A minibinder against a Schlafen AlbA-2 domain-containing protein

Our target was a Schlafen AlbA-2 domain-containing protein from Eubacteriales, or possibly one domain of it. The site spanned its N-terminal loop, several strands and nearby loops and helices, mixing hydrophobic side chains with charged ones.

Target sequence: MFDFQQISRYRENNRLEAKLATGGLPRSIWETYSAFANTYGGVILLGVEELPDHTLRVQGLLEPRELVDEFTALLQDPRVVSTNLLTPGDIQVLHVDGGDIVAITVPPAEQDQRPVYIGGDLARGSYRRSGDGDYHCTRAELNAMLGGRSH

Starting binder: SGVLNPAERAVVNRLAEQIFEAKSMEEAGQIIANAIRNGASKKVIKRLIQHATILIDIHLDAEELYEGEEEEQ

This is the structural model for those sequences.
Amino acid sequence: MFDFQQISRYRENNRLEAKLATGGLPRSIWETYSAFANTYGGVILLGVEELPDHTLRVQGLLEPRELVDEFTALLQDPRVVSTNLLTPGDIQVLHVDGGDIVAITVPPAEQDQRPVYIGGDLARGSYRRSGDGDYHCTRAELNAMLGGRSH
Amino acid sequence: SGVLNPAERAVVNRLAEQIFEAKSMEEAGQIIANAIRNGASKKVIKRLIQHATILIDIHLDAEELYEGEEEEQ
């Protein structure tokens, strides 16, 4: 099992993304939400830094509950995300290595919910996860997702 | 669909926290087995399995990368 008490043993991959977030909720979080939702799901860590050698370090958040409240409110807005896939239990505040972090578990969306897109823009706001990066879906990928919805 | 009703959300909220903190696949499996025994719906069970699968896969991907690095020495 992934051990949140030993984050330094892990690196970003197709199911794990770290974001520092010490200056607030990063805009890129929505790209990652869309990408995980459209691929295999994954975990977003807030308050965690990716170092130049790609290792992960807990930085910690001063006000983790305020970030959770902001993220949760934006999840309700269809202009931000096309579908809210989360329940409150998918968002956890953890105390790790002397600091507070937020872990967000994004489940893979059902085929009839895909593509999960951001910014109200299916064509330009749909992302997929590949390696440790989030990428715009190609037209072919969008067509495949839309075809799956016709079931 | 994957839509959970309020009672299902409450069960997922409680048990996802336990799965999140599970130290092994056996512990996560016991949490899910207990949910089945207590009559949780198929939607709840599917969501709990999705949570466990994500955490297991992150760990397995890390182990494969780690083994590769050792071989390159």

The complexes were modeled, so every binding outcome here is a prediction. Each mutant was built on and compared with the best design so far, which we will call the working design.

1. We began with F20D, in the binder's first helix, where phenylalanine lay against target F4, Q92, L94 and A103. The substitution was expected to make little difference and was not kept. Aspartate lost L94 and A103 but hydrogen-bonded to Q92, perhaps in compensation.

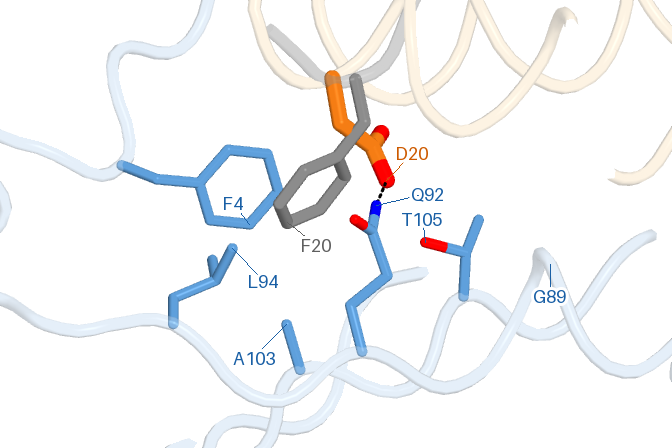
F20D beside target F4, Q92, L94 and A103, with the old side chain gray, the new one orange and target residues blue. Only one of the repeated predictions is pictured each time, with dashes for its possible hydrogen bonds; the text goes by what most predictions agree on, which may be fewer bonds.

2. F20H put histidine against that same patch. It was expected neither to help nor to hurt, so phenylalanine stayed. Hydrogen bonds to target Q92 and T105 may have offset the lost packing against L94 and A103.

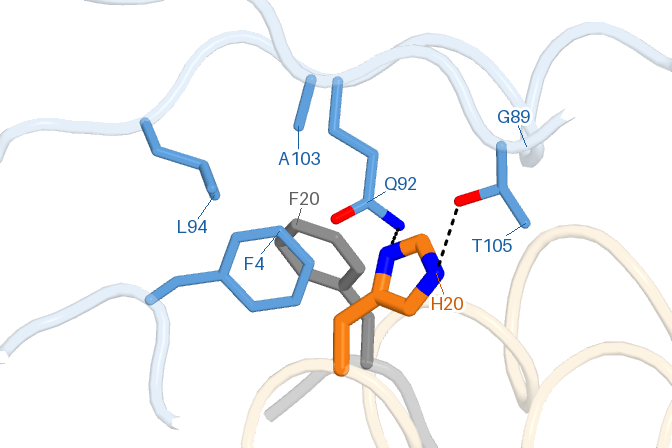
F20H with target F4, Q92 and T105.

3. In the third helix, Y66E replaced a tyrosine that had no steady partner on the target. This was expected to help greatly, and it entered the working design. Glutamate formed a salt bridge with target R9, suggesting that a negative charge put an idle position to use.

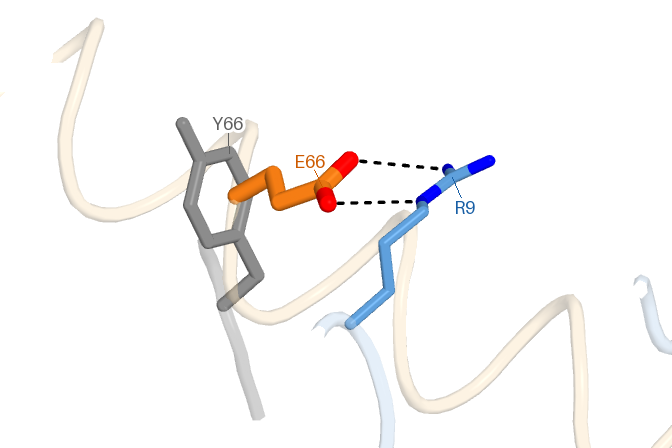
Y66E with target R9.

4. Q50R changed a third-helix glutamine that rested on target P108. Expected to hurt badly, it was dropped. Arginine retained P108, bonded to its backbone and paired with target E110, but the binder's first helix lost contacts with target F2, T87 and Q92. Those losses may have outweighed the local gains.

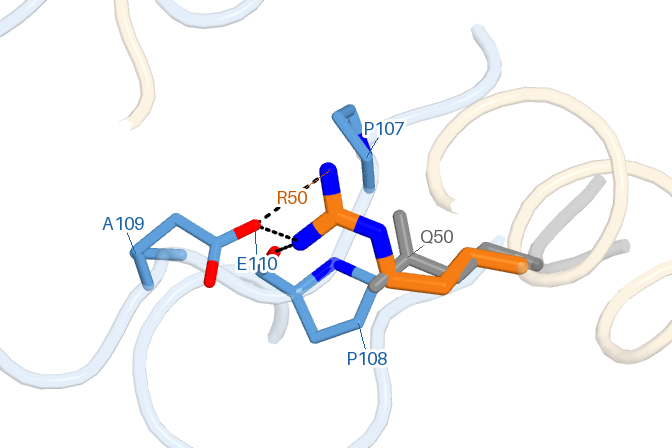
Q50R near target P108 and E110.

5. R9S shortened the binder's own R9, which leaned on target T87 from the first helix. The mutant was expected to hurt binding severely, and arginine stayed. Serine only grazed target T87 and P88, so reach may have mattered, though that hardly explained so large an effect.

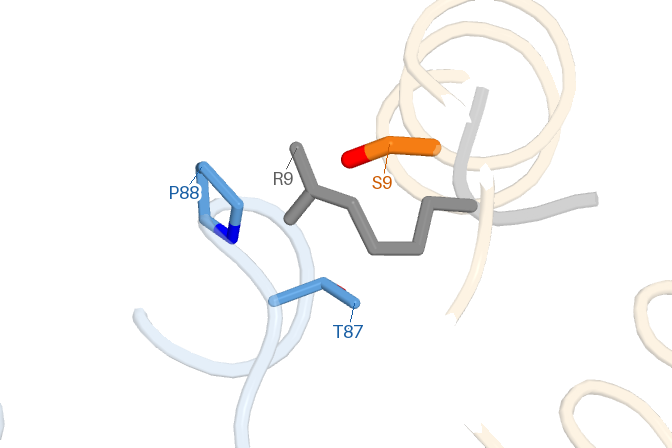
R9S beside target T87 and P88.

6. D57N altered a third-helix aspartate that formed a salt bridge with target R15. It was expected to hurt and was set aside. Asparagine still touched R15 but could not pair charges with it, making the lost bridge the likely cause.

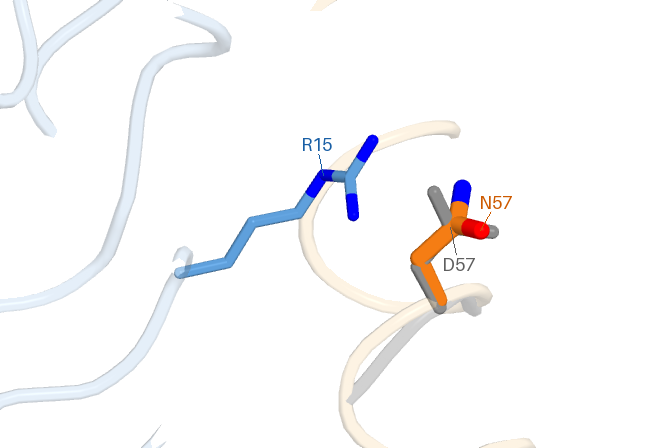
D57N with target R15.

7. Back in the first helix, E21Y replaced a glutamate lying against target F4. This substitution was expected to help, and it was carried forward. Tyrosine packed against target F4, Q92 and L94, and both it and binder E17 hydrogen-bonded to Q92. A ring with a polar tip plausibly suited this mixed surface.

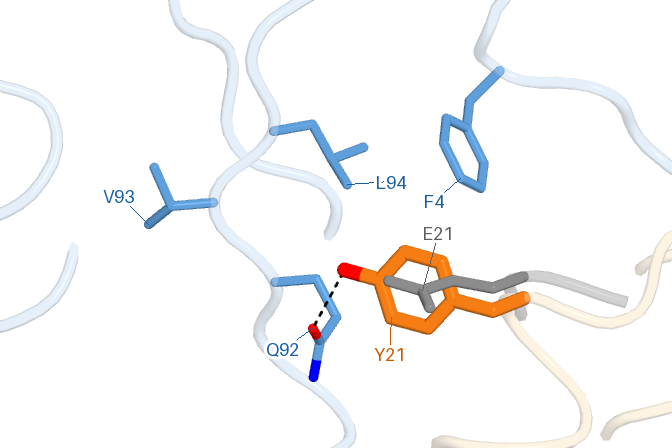
E21Y among target F4, Q92 and L94.

8. G2S gave a side chain to a loop glycine that just brushed target E110 and D112. No real change was expected, and glycine remained. Serine contacted E110 and hydrogen-bonded to D112, but bonds near an exposed chain end may offer little advantage over water.

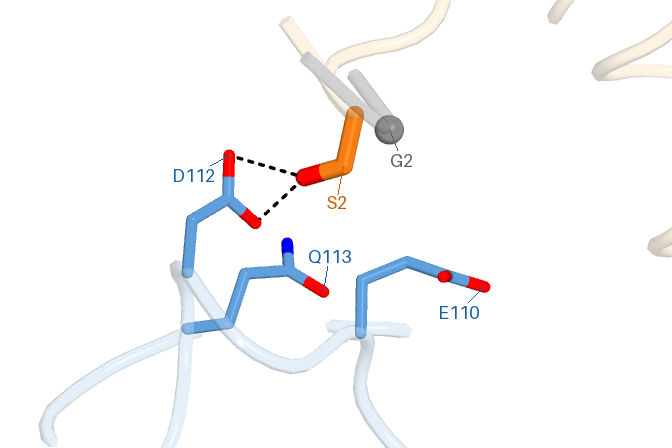
G2S near target E110 and D112.

9. R9A/H51Y changed binder R9, by now only skimming target L86 and T87, and third-helix H51, which hydrogen-bonded to target D90 and touched T105. Together they were expected to hurt greatly, and neither was kept. Alanine had no stable contact, while tyrosine held T105 but lost the D90 bond. Both hydrogen bonds to target Q92 also disappeared. These losses probably mattered, but we could not divide the blame between the substitutions.

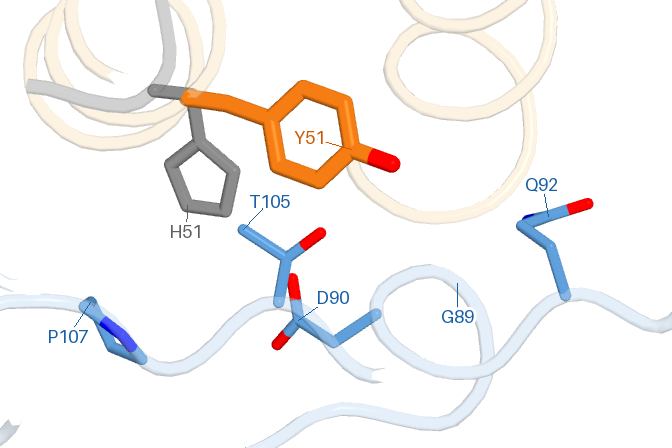
H51Y with target D90 and T105.

10. H59Q replaced a third-helix histidine that lay on target M1 and hydrogen-bonded to its backbone and to target Y10. Binding was expected to hold level, so the working design stood. Glutamine lost the backbone bond but preserved the other two interactions, which apparently sufficed.

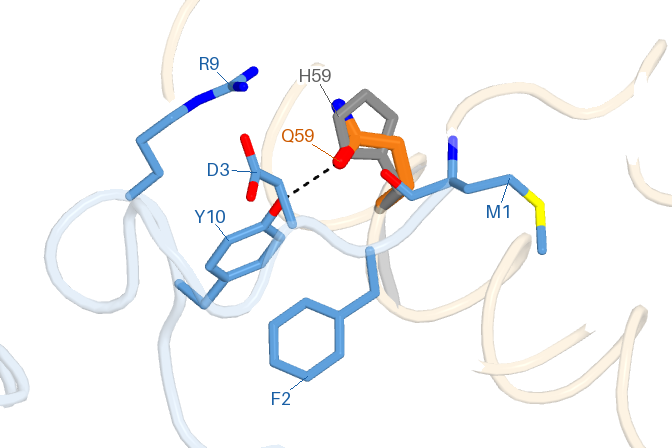
H59Q beside target M1, F2 and Y10.

11. F20W enlarged the ring sitting on target F4, Q92, L94 and A103. It was expected to hurt substantially and went no further. Tryptophan added target F2 and V43 to those contacts, yet binder E17 and Y21 lost their hydrogen bonds to Q92. The extra bulk may have disturbed its neighbors.

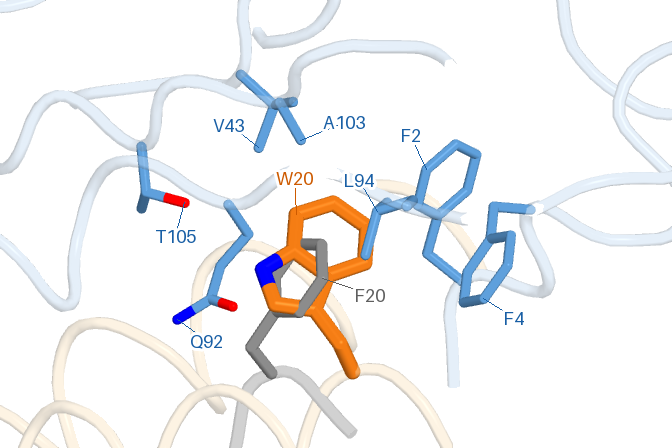
F20W among target F2, F4, V43, Q92 and L94.

12. I54Y changed a third-helix isoleucine nestled against target G41 and G42. This mutant was expected to hurt binding sharply and was discarded. Its pose was too uncertain for us to read new contacts. Since packing against glycines means lying close to backbone, tyrosine may simply have lacked room.

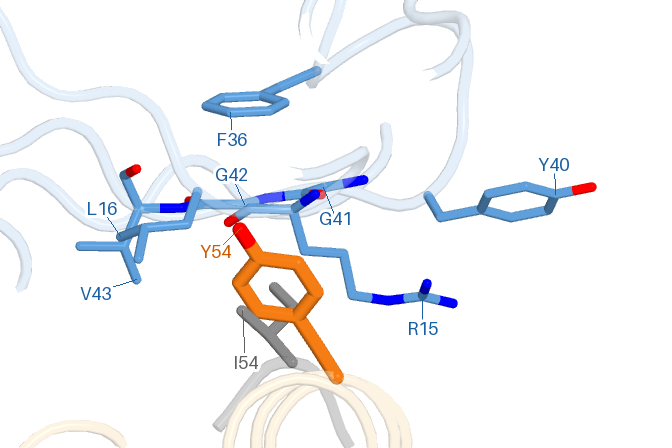
I54Y laid onto the earlier design's pose, with target Y40, G41, G42 and V43.

13. F20H came up again, now alongside binder Y21 and E66, with phenylalanine still touching its original four partners. This time it was expected to hurt greatly, and it was rejected. Histidine lost target L94 and A103 and bonded to T105, but made no hydrogen bond to target Q92, and binder E17 and Y21 lost theirs. The compensation suggested by mutant 2 seemed to depend on the surrounding sequence.

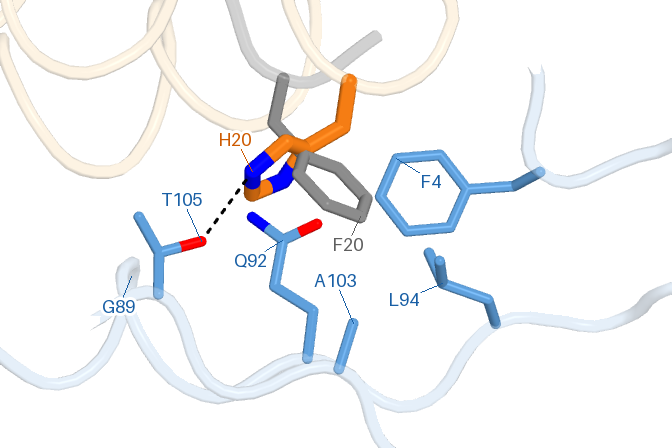
F20H with target Q92, L94, A103 and T105.

14. G2S/M25I changed the glycine near target E110 and D112, plus a second-helix methionine touching target M1. The pair was expected to leave binding much the same and was not adopted. Serine made its earlier contacts again, while isoleucine scarcely reached M1. Since G2S alone had been neutral, the methionine contact probably contributed little.

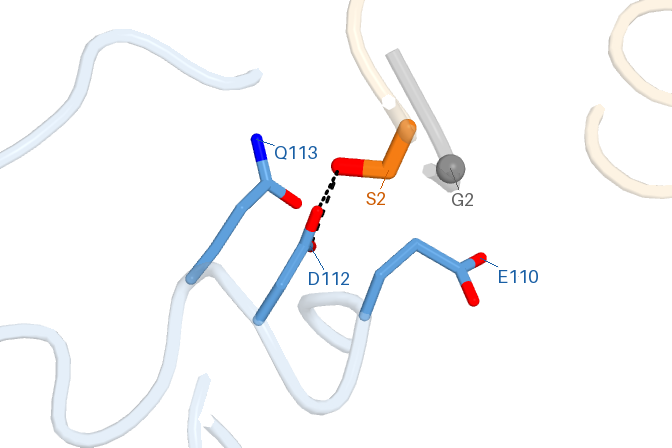
G2S beside target E110, D112 and Q113.

15. V12Y/D61Q replaced a first-helix valine that grazed target T87 and a third-helix aspartate hydrogen-bonded to target N13. The combination was expected to help and became the working design. Tyrosine lay against target D90 and hydrogen-bonded to it, while glutamine bonded to both target N13 and N14. Longer reach may have served either position, but neither substitution was tried alone.

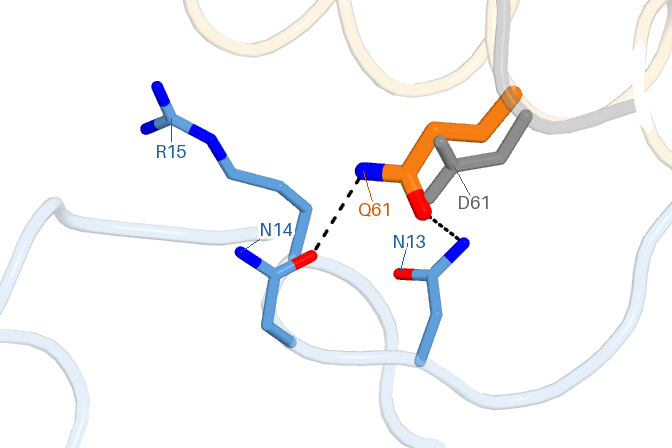
D61Q with target N13, N14 and R15.

16. R47E/Q50T altered two third-helix residues: R47, which paired with target D90 and bonded to the backbone of target L85, and Q50, which rested on target P108. The pair was expected to hurt and was left behind. Glutamate found no steady partner, and threonine shifted to target P107. Putting a negative charge near D90 was a plausible cause, although threonine could have contributed.

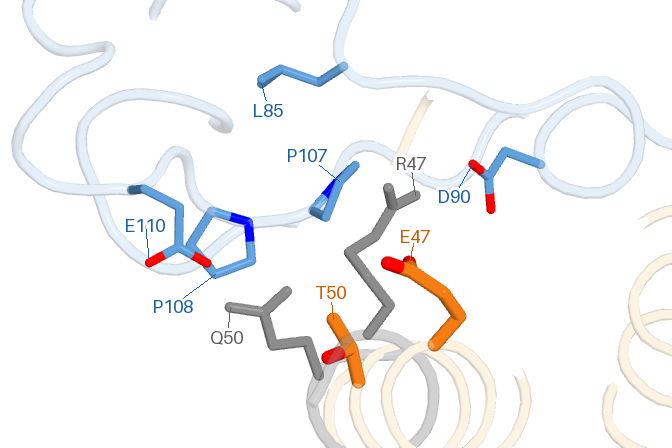
R47E/Q50T with target L85, D90, P107 and P108.

17. Y21I/I56M changed binder Y21, now only lightly touching target Q92, V93 and L94, and third-helix I56, which contacted target M1. Little net effect was expected, and the working design was retained. The new isoleucine met target F4, while the methionine hardly reached M1, so small gains and losses may have balanced.

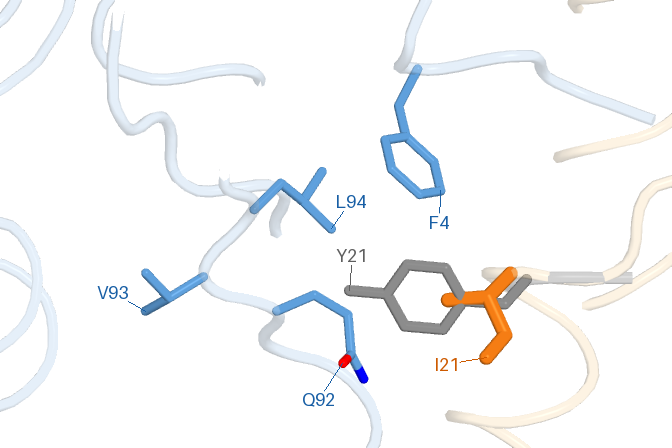
Y21I near target F4, Q92 and L94.

The best design overall was mutant 15, carrying V12Y/E21Y/D61Q/Y66E. It was predicted to bind far better than the start, with a confidently modeled interface.

Final binder: SGVLNPAERAVYNRLAEQIFYAKSMEEAGQIIANAIRNGASKKVIKRLIQHATILIDIHLQAEELEEGEEEEQ

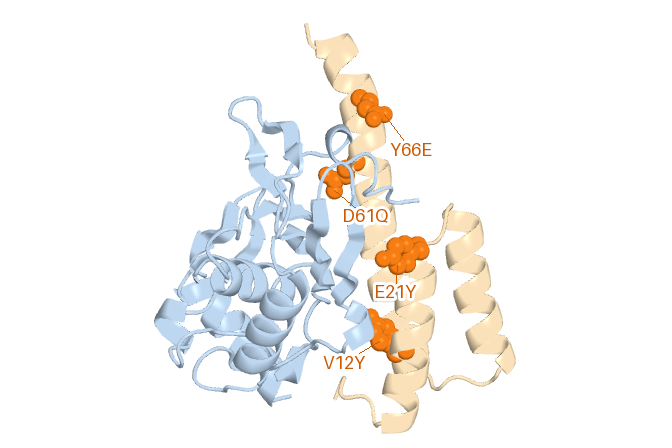
The final complex, with the target pale blue, the binder pale orange and side chains that differ from the start as orange spheres.

So what did this target want? The predictions favored a hydrophobic center of well-fitted side chains, with binder F20 against target F4, L94 and A103, and binder I54 against target G41 and G42. Binder L55 and I58 packed against the target's N-terminal region, though neither was varied.

Around that center, they favored complementary charges: acids at binder 57 and 66 for target R15 and R9, and probably arginine at binder 47 for target D90. In the binder they also preferred arginine to serine at 9, glutamine to arginine at 50, tyrosine to glutamate at 21, and Y12 with Q61 as a pair.

The predictions argued against bulkier rings at binder 20 or 54, histidine at 20 in the later design, neutralizing D57, and the pairs R9A/H51Y and R47E/Q50T. Extra contacts at one position were no guarantee of better predicted binding, particularly when other residues lost theirs.